The target is a probable nicotinate-nucleotide adenylyltransferase from a Clostridiales bacterium. The site of interest is a surface of helices, strands and loops that mixes hydrophobic and charged side chains.

Target sequence: MRLGIMGGTFDPIHLGHLHVARVALREAALDSVLFLPDGDPPHKQPGASGADRLKMTQLAIKQDPAFWVSDMELRRPGRTYTVDTLMALLKEDPARELHYLIGADTLFQFPSWKTAHKVATLCSMLVVPRPGTDLDEVRWFMRKLFADFGLQSSLLSQPGPDISSTQIRERVKAGEDISALVSRAVALYIAENGLYRPAPSQNNKQD

Starting minibinder, 74 residues: MELDRATKRRLARIILDGLENGQRSPDFDPDRTDGDPDDIAILREFFADARASGETARARIRALFVEVYDDFPD

Predicted structure:
């Protein structure tokens, strides 16, 4: 079965992530998309815990039967490499055809991956364009990666909306509305759990 | 084609070394590898068997890598 893989911190998951996953589902004829919240890397300080990021992802995808989420990368201590995730998924079901969603900027770094040759054997890439990216440069680089690594890839026809998790976290810190940037369920979860605020201004009184 | 696990691990290493030295998994050529001649002969049969069964070299290499995953150093 054709499985799309969308890795990310999802801090929080937003409408841009959901849009890209829907485009991939359609254009690559995927049977499903698996969202993989990553662990806390040593040099990054996520605004929300792994548990909160997982829950927000679950809430965001709840209404789409083709979208799934796994905590497999969150359960591993230390840094998780893409190759380990791909191997685990294929060990679980060797009949899977893995399609890894990758941003164009990250694709340009692919040759520097220690595991590039293994990854190119284990999956195909679905390249997500960004606004302002030179698509001819991306297509040329995709051909180069095929020549150099045998990496099969396709370029999605649409960039995601210009939404970032950083923008969302900054808006929440400033008390600004995020209802156009995340799903309603995620917005409510952020508010109810006080995520991304500098500090609670007061505790709720227990009655 | 039945191969013991130690042989599968050696083949996986030979394949990975070839990929790191400029080969591609769809067009992997055992005759462009370094290794024990007996292992290279087994590798030729490995890919010939894939072609005879309609499998791609890439698919066969993938299955090998997954099978020896726990023993396959980075």
């Amino acid at each position: 079965m054709r499985l799309g893989i969308m890795g990310g911190t999802f801090d929080p998951i937003h409408l841009g992530h959901l849009h890209v996953a829907r485009v991939a589902l359609r254009e690559a004829a995927l049977d499903s998309v698996l969202f993989l919240p990553d662990g806390d890397p040593p040099h990054k300080q996520p605004g929300a815990s792994g548990a909160d990021r997982l829950k927000m992802t679950q809430l965001a995808i709840k209404q789409d039967p083709a979208f799934w989420v796994s905590d497999m990368e969150l359960r591993r201590p230390g840094r998780t490499y893409t190759v380990d995730t791909l191997m685990a998924l294929l060990k679980e079901d060797p009949a899977r055809e893995l399609h890894y969603l990758i941003g164009a900027d990250t694709l340009f770094q692919f040759p520097s991956w220690k595991t590039a040759h293994k990854v190119a054997t284990l999956c195909s890439m679905l390249v997500v364009p960004r606004p302002g990216t030179d698509l001819d440069e991306v297509r040329w680089f995709m051909r180069k990666l095929f020549a150099d690594f045998g990496l099969q890839s396709s370029l999605l026809s649409q960039p995601g909306p210009d939404i970032s998790s950083t923008q969302i976290r900054e808006r929440v810190k400033a008390g600004e509305d995020i209802s156009a940037l995340v799903s309603r369920a995620v917005a409510l979860y952020i508010a109810e759990n006080g995520l991304y605020r500098p500090a609670p201004s007061q505790n709720n009184k227990q009655d | 084609m039945e191969l013991d696990r130690a042989t599968k691990r050696r083949l996986a290493r030979i394949i990975l070394d070839g990929l790191e030295n400029g080969q591609r998994s769809p067009d992997f050529d055992p005759d462009r590898t370094d290794g024990d001649p007996d292992d290279i002969a087994i590798l030729r049969e490995f890919f010939a068997d894939a072609r005879a069964s309609g499998e791609t070299a890439r698919a066969r290499i993938r299955a090998l890598f997954v099978e020896v995953y726990d023993d396959f150093p980075d």

All structures and outcomes here are computed, and none is confirmed by experiment. Each mutant is built on the best binder so far, called the baseline, and compared with it.

## Mutant 1: position 24

The edit p.Arg24Thr changes a binder loop. The starting design has no reliable placement on the target, so Arg24 has no assignable contacts. When the edit is modeled, the complex is stabilized, and this mutant becomes the baseline. Thr24 rests against target Phe149 and Gly150, a patch that probably suits a short, uncharged side chain.

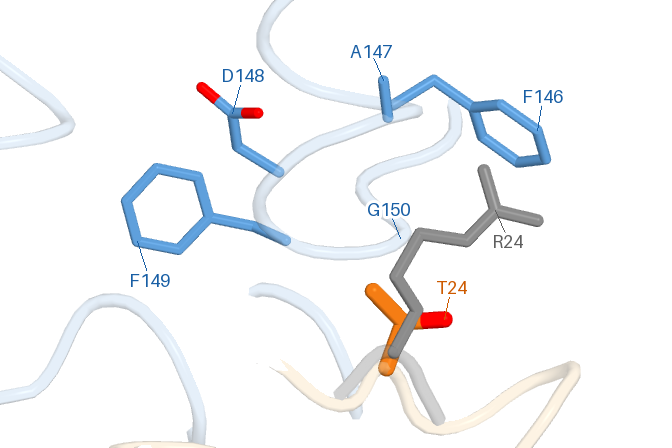
The edit p.Arg24Thr, with the old side chain gray, the new one orange and target residues Phe146 to Gly150 blue. In every panel, a dashed line is a polar contact in that particular model; some don't hold up in repeat predictions, and the text doesn't count them.

## Mutant 2: positions 62 and 70

In the binder's helix 3, p.Arg62Glu replaces a residue lying against target Leu90 and Leu122, while p.Asp70Gln replaces the salt-bridge partner of target Lys91. Once both are introduced, predicted binding becomes far weaker, with no dependable pose. The charge reversal, the loss of the ion pair or both could be responsible.

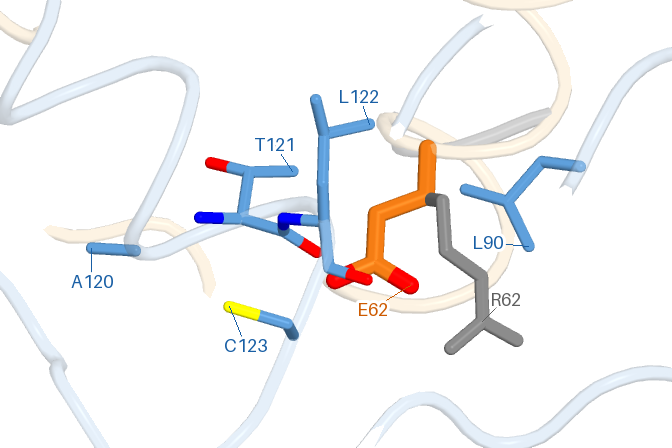
The edit p.Arg62Glu, overlaid on the baseline pose near target Leu90 and Leu122.

## Mutant 3: position 62

On its own, p.Arg62Phe puts an aromatic ring where arginine meets target Leu90 and Leu122. What this does to predicted binding is weaken it greatly, and the binder's placement becomes uncertain. Despite the neighboring leucines, hydrophobicity seems insufficient here; arginine's charge or flexibility may matter.

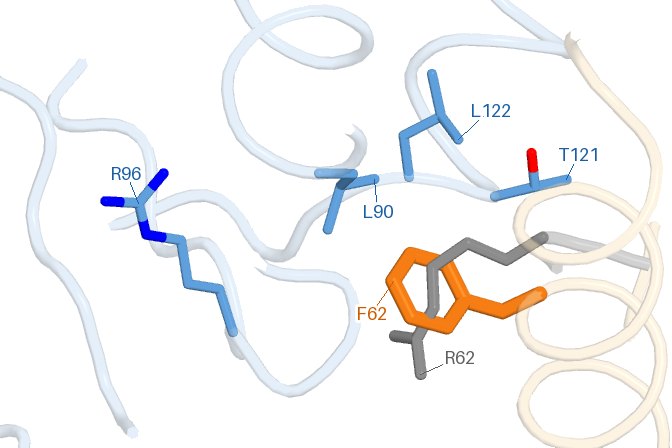
The edit p.Arg62Phe among target Leu90, Arg96, Thr121 and Leu122.

## Mutant 4: position 16

The edit p.Leu16Phe enlarges a residue in the binder's helix 1 that leans on target Lys118. When it is modeled, the complex is strongly destabilized, leaving no trustworthy contacts. A rigid ring may be hard to accommodate beside that lysine.

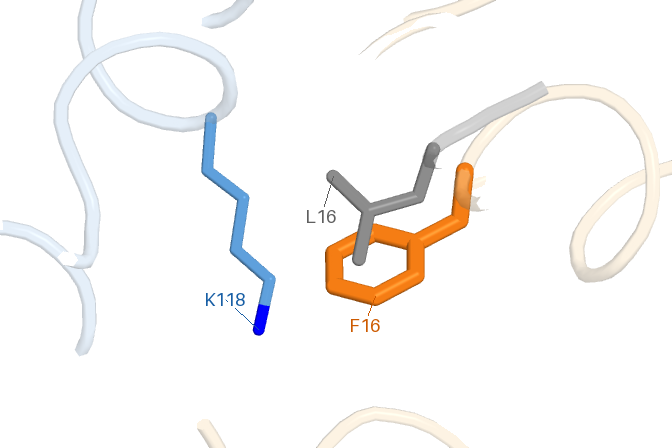
The edit p.Leu16Phe beside target Lys118.

## Mutant 5: position 73

Near the binder's C terminus, p.Pro73Glu replaces a loop residue that only grazes target Lys118. Once it is introduced, the binder is predicted to be neither tighter nor weaker, and the edit is not kept. Glu73 finds no lasting partner, suggesting that this position contributes little.

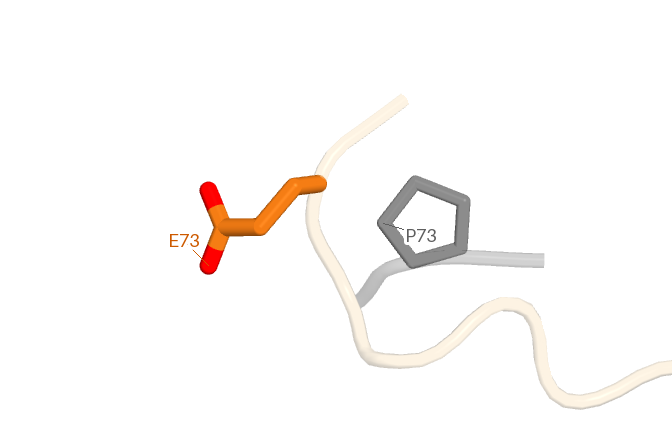
The edit p.Pro73Glu, with the old binder overlaid on the new pose and no target residue close enough to draw.

## Mutant 6: position 20

In helix 1, p.Glu20Leu replaces an acidic residue that just brushes target His117. Its effect on predicted binding is to weaken it sharply, and no clear pose remains. So slight a contact does not explain so large a loss.

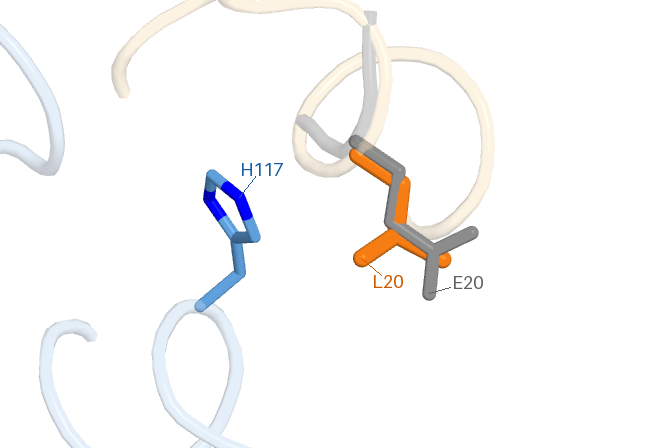
The edit p.Glu20Leu, overlaid on the baseline pose beside target His117.

## Mutant 7: positions 62 and 72

Here p.Arg62His alters the contact with target Leu90 and Leu122, and p.Phe72Tyr adds a hydroxyl to a ring resting on target Lys118. When the pair is modeled, the complex is greatly destabilized and its arrangement is unreliable. Histidine may lack arginine's reach and charge, but the tyrosine could also be at fault.

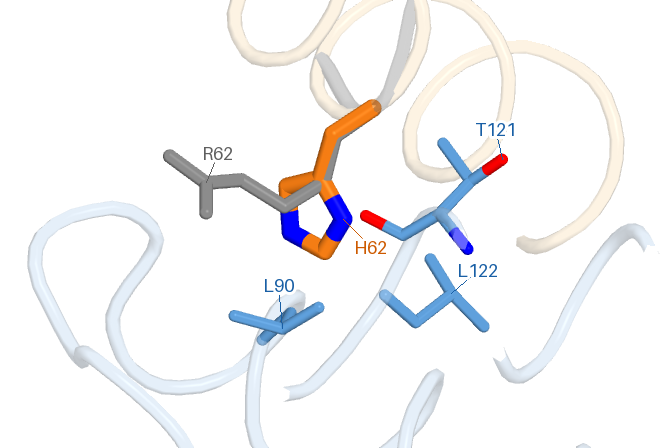
The edit p.Arg62His, overlaid on the baseline pose near target Leu90, Thr121 and Leu122.

## Mutant 8: positions 19 and 24

The edit p.Leu19Ser changes a residue that touches target His117 and hydrogen-bonds to it through the backbone. Alongside it, p.Thr24Phe enlarges the residue against target Phe149 and Gly150. With both introduced, the binder is expected to be far weaker and has no settled position. Serine may offer too little packing, or phenylalanine too much bulk.

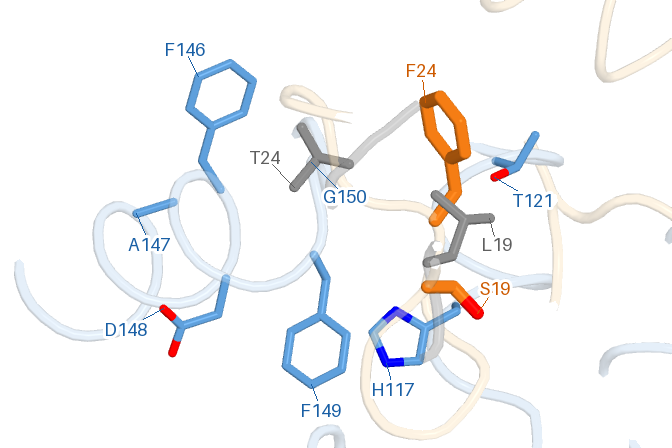
The edits p.Leu19Ser and p.Thr24Phe, overlaid on the baseline pose near target His117, Phe149 and Gly150.

## Mutant 9: positions 16 and 20

The edits p.Leu16Ile and p.Glu20Val replace the residues that meet target Lys118 and skim target His117, respectively. What they do to predicted binding is weaken it severely, leaving no credible pose. Both new side chains are beta-branched, which may unsettle the binder's helix 1.

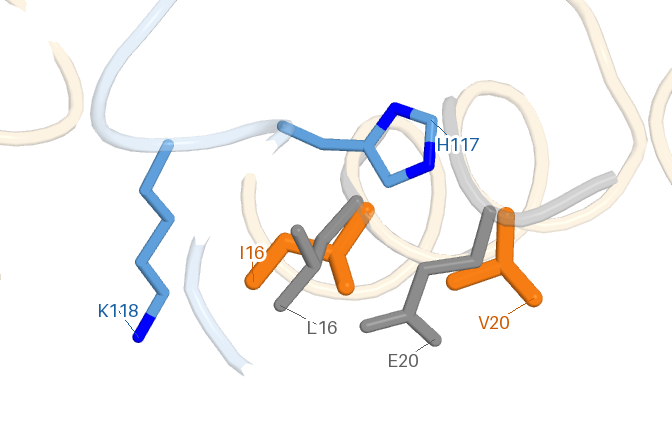
The edits p.Leu16Ile and p.Glu20Val, overlaid on the baseline pose beside target His117 and Lys118.

## Mutant 10: positions 16 and 72

Both p.Leu16Lys and p.Phe72Tyr change residues in contact with target Lys118. When they are modeled, the complex is heavily destabilized and its contacts cannot be assigned. Repulsion between the lysines is plausible, although Tyr72 also appears in mutant 7 and could contribute to both losses.

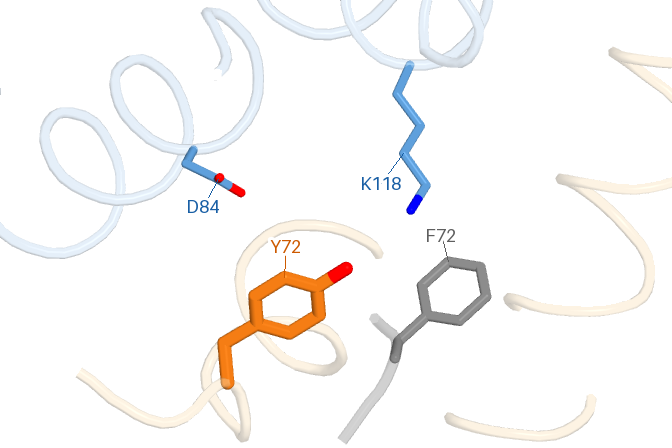
The edit p.Phe72Tyr, overlaid on the baseline pose near target Asp84 and Lys118.

## Mutant 11: positions 20 and 65

The edit p.Glu20Gln neutralizes the residue grazing target His117, while p.Phe65Val shrinks a helix 3 residue lying on target Thr121. Once they are introduced, predicted binding becomes much weaker, with no convincing placement. Removing the ring may leave a gap, but that effect cannot be separated from the lost charge.

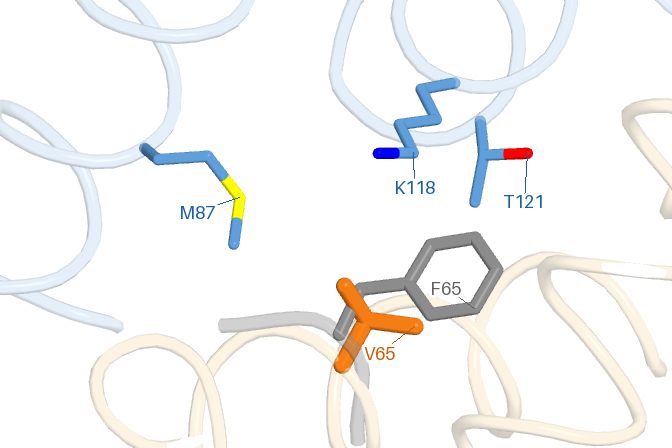
The edit p.Phe65Val near target Met87, Lys118 and Thr121.

## Mutant 12: positions 33 and 62

The edit p.Thr33Ala changes a loop residue with no regular target contact, and p.Arg62Lys swaps the basic residue against target Leu90 and Leu122. What the pair does to predicted binding is strengthen it, so both join Thr24 in the baseline.

Lys62 keeps the leucine contacts and adds a hydrogen bond to the backbone of target Arg96. Its hydrocarbon stem can pack while its charged tip donates the bond. This likely helps, though a contribution from Ala33 cannot be excluded.

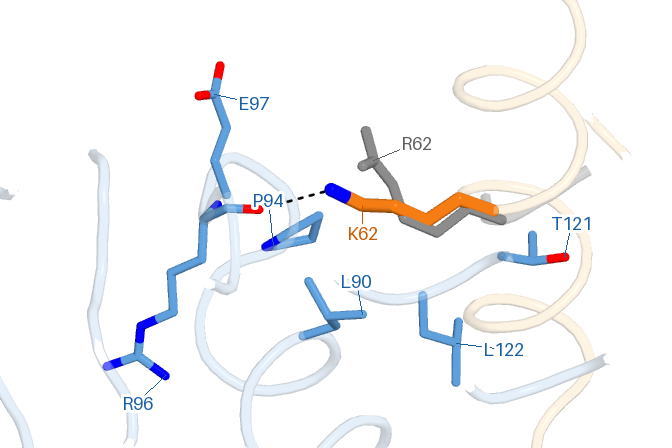
The edit p.Arg62Lys among target Leu90, Arg96, Glu97 and Leu122.

## Mutant 13: positions 16 and 62

Here p.Leu16Tyr changes the residue on target Lys118, and p.Lys62Met replaces the lysine contacting target Leu90, Leu122 and Arg96. When they are modeled, the complex is destabilized, and the baseline stays. Tyr16 and Met62 preserve the packing, but the hydrogen bond to the target backbone disappears. That loss is a plausible cause, as is the bulkier ring at binder position 16.

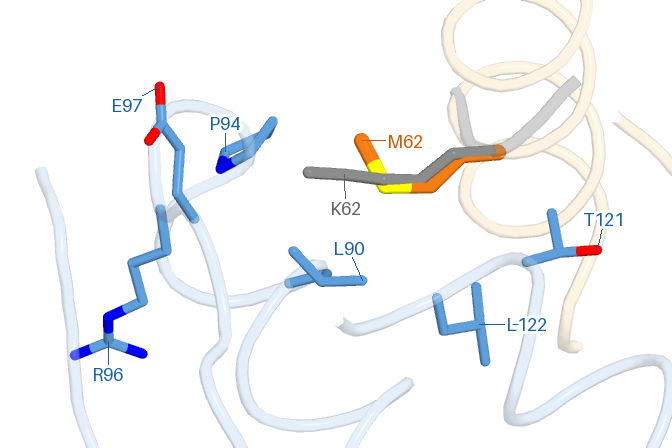
The edit p.Lys62Met among target Leu90, Arg96, Glu97 and Leu122.

## Mutant 14: positions 19 and 66

The edit p.Leu19Val shortens the residue against target His117, while p.Val66Phe enlarges one nestled against target Leu90 and Lys91. With both in place, the binder is predicted to be far weaker and loses its defined pose. Valine may fall short of its partner, or phenylalanine may crowd the interface.

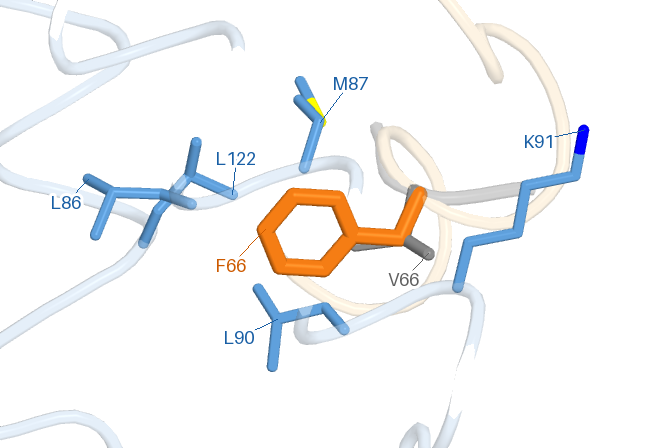
The edit p.Val66Phe, overlaid on the baseline pose near target Met87, Leu90 and Lys91.

## Mutant 15: positions 7 and 16

In helix 1, p.Thr7Val changes a residue without a consistent target partner, and p.Leu16Asp makes the residue on target Lys118 acidic. Their effect on predicted binding is to strengthen it, and both enter the baseline.

Asp16 hydrogen-bonds to target His117 and forms a salt bridge with target Lys118. Binder Glu20 now packs against that histidine and binder Phe65 against that lysine, while binder Leu19 loses its backbone hydrogen bond. A small acid probably complements this patch better than leucine. Val7 remains unengaged, but its share of the gain is untested.

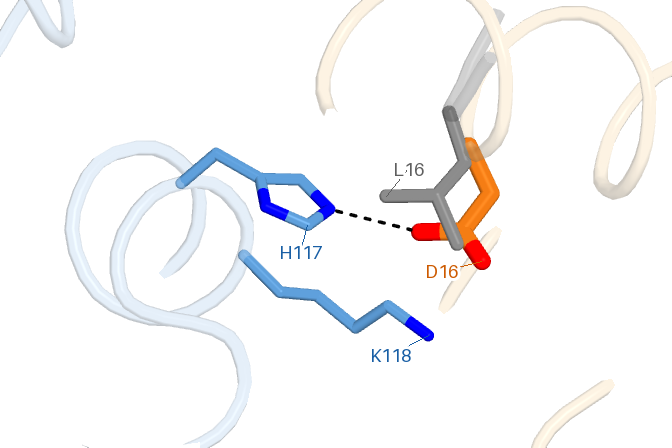
The edit p.Leu16Asp beside target His117 and Lys118.

## Mutant 16: positions 20 and 47

The edit p.Glu20Arg reverses the charge against target His117, and p.Phe47Met changes a helix 2 residue with no persistent target contact. When they are modeled, the complex is stabilized, and both are kept.

Arg20 still lies against target His117, and Met47 gains no steady partner. Yet Arg20 brings a positive charge near target Lys118, and binder Asp16 loses its salt bridge. These contacts do not explain the improvement, and neither edit can be credited alone.

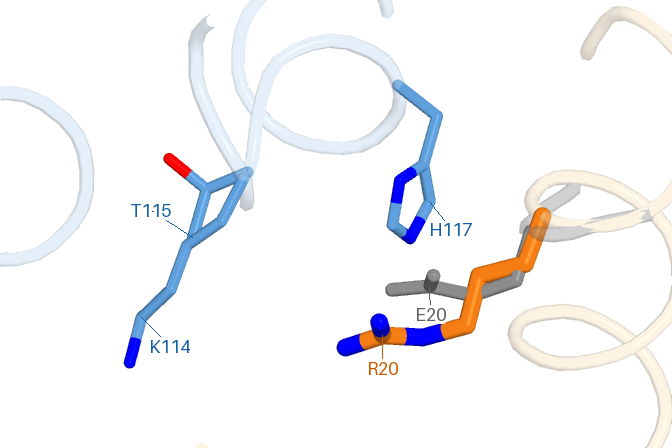
The edit p.Glu20Arg near target Lys114, Thr115 and His117.

## What the predictions favor

Mutant 16 is the best design, with predicted binding far better than at the start. It carries p.Thr7Val, p.Leu16Asp, p.Glu20Arg, p.Arg24Thr, p.Thr33Ala, p.Phe47Met and p.Arg62Lys.

Final sequence: MELDRAVKRRLARIIDDGLRNGQTSPDFDPDRADGDPDDIAILREFMADARASGETARARIKALFVEVYDDFPD

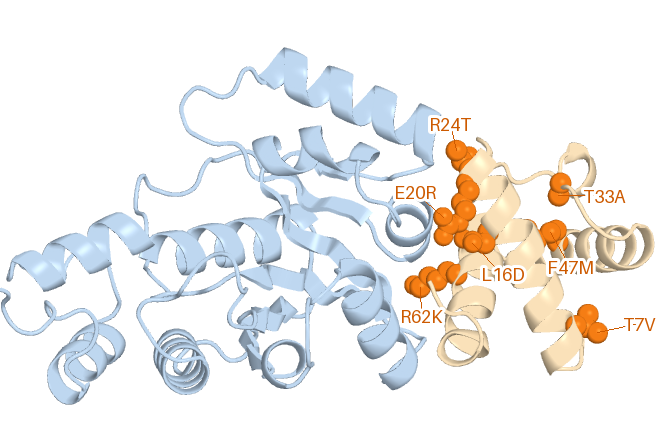
The final complex, with the target pale blue, the binder pale orange and side chains that differ from the start as orange spheres.

The binder's helix 3 carries much of this confidently predicted interface. Its Arg58 hydrogen-bonds to the backbone of target Ala120, Thr121 and Cys123, and its Tyr69 to target Asp84, though neither position is tested by an edit. Binder Ile61 and Phe65 cover target Thr121, binder Val66 meets target Leu90 and Lys91, and binder Asp70 pairs with that lysine. Just beyond the helix, binder Phe72 rests on target Lys118.

Around this core, the predictions favor a flexible, positive side chain at binder position 62 and a small, neutral one at 24, facing target Phe149 and Gly150. Near target His117, they favor a small hydrogen-bonding acid at 16, leucine at 19 and a long, charged residue at 20. They disfavor phenylalanine at 16 or 62 and leucine at 20. Less certainly, because the evidence comes from paired edits, they argue against shrinking binder residues 19 or 65, enlarging 24 or 66, neutralizing 70 or adding a hydroxyl at 72.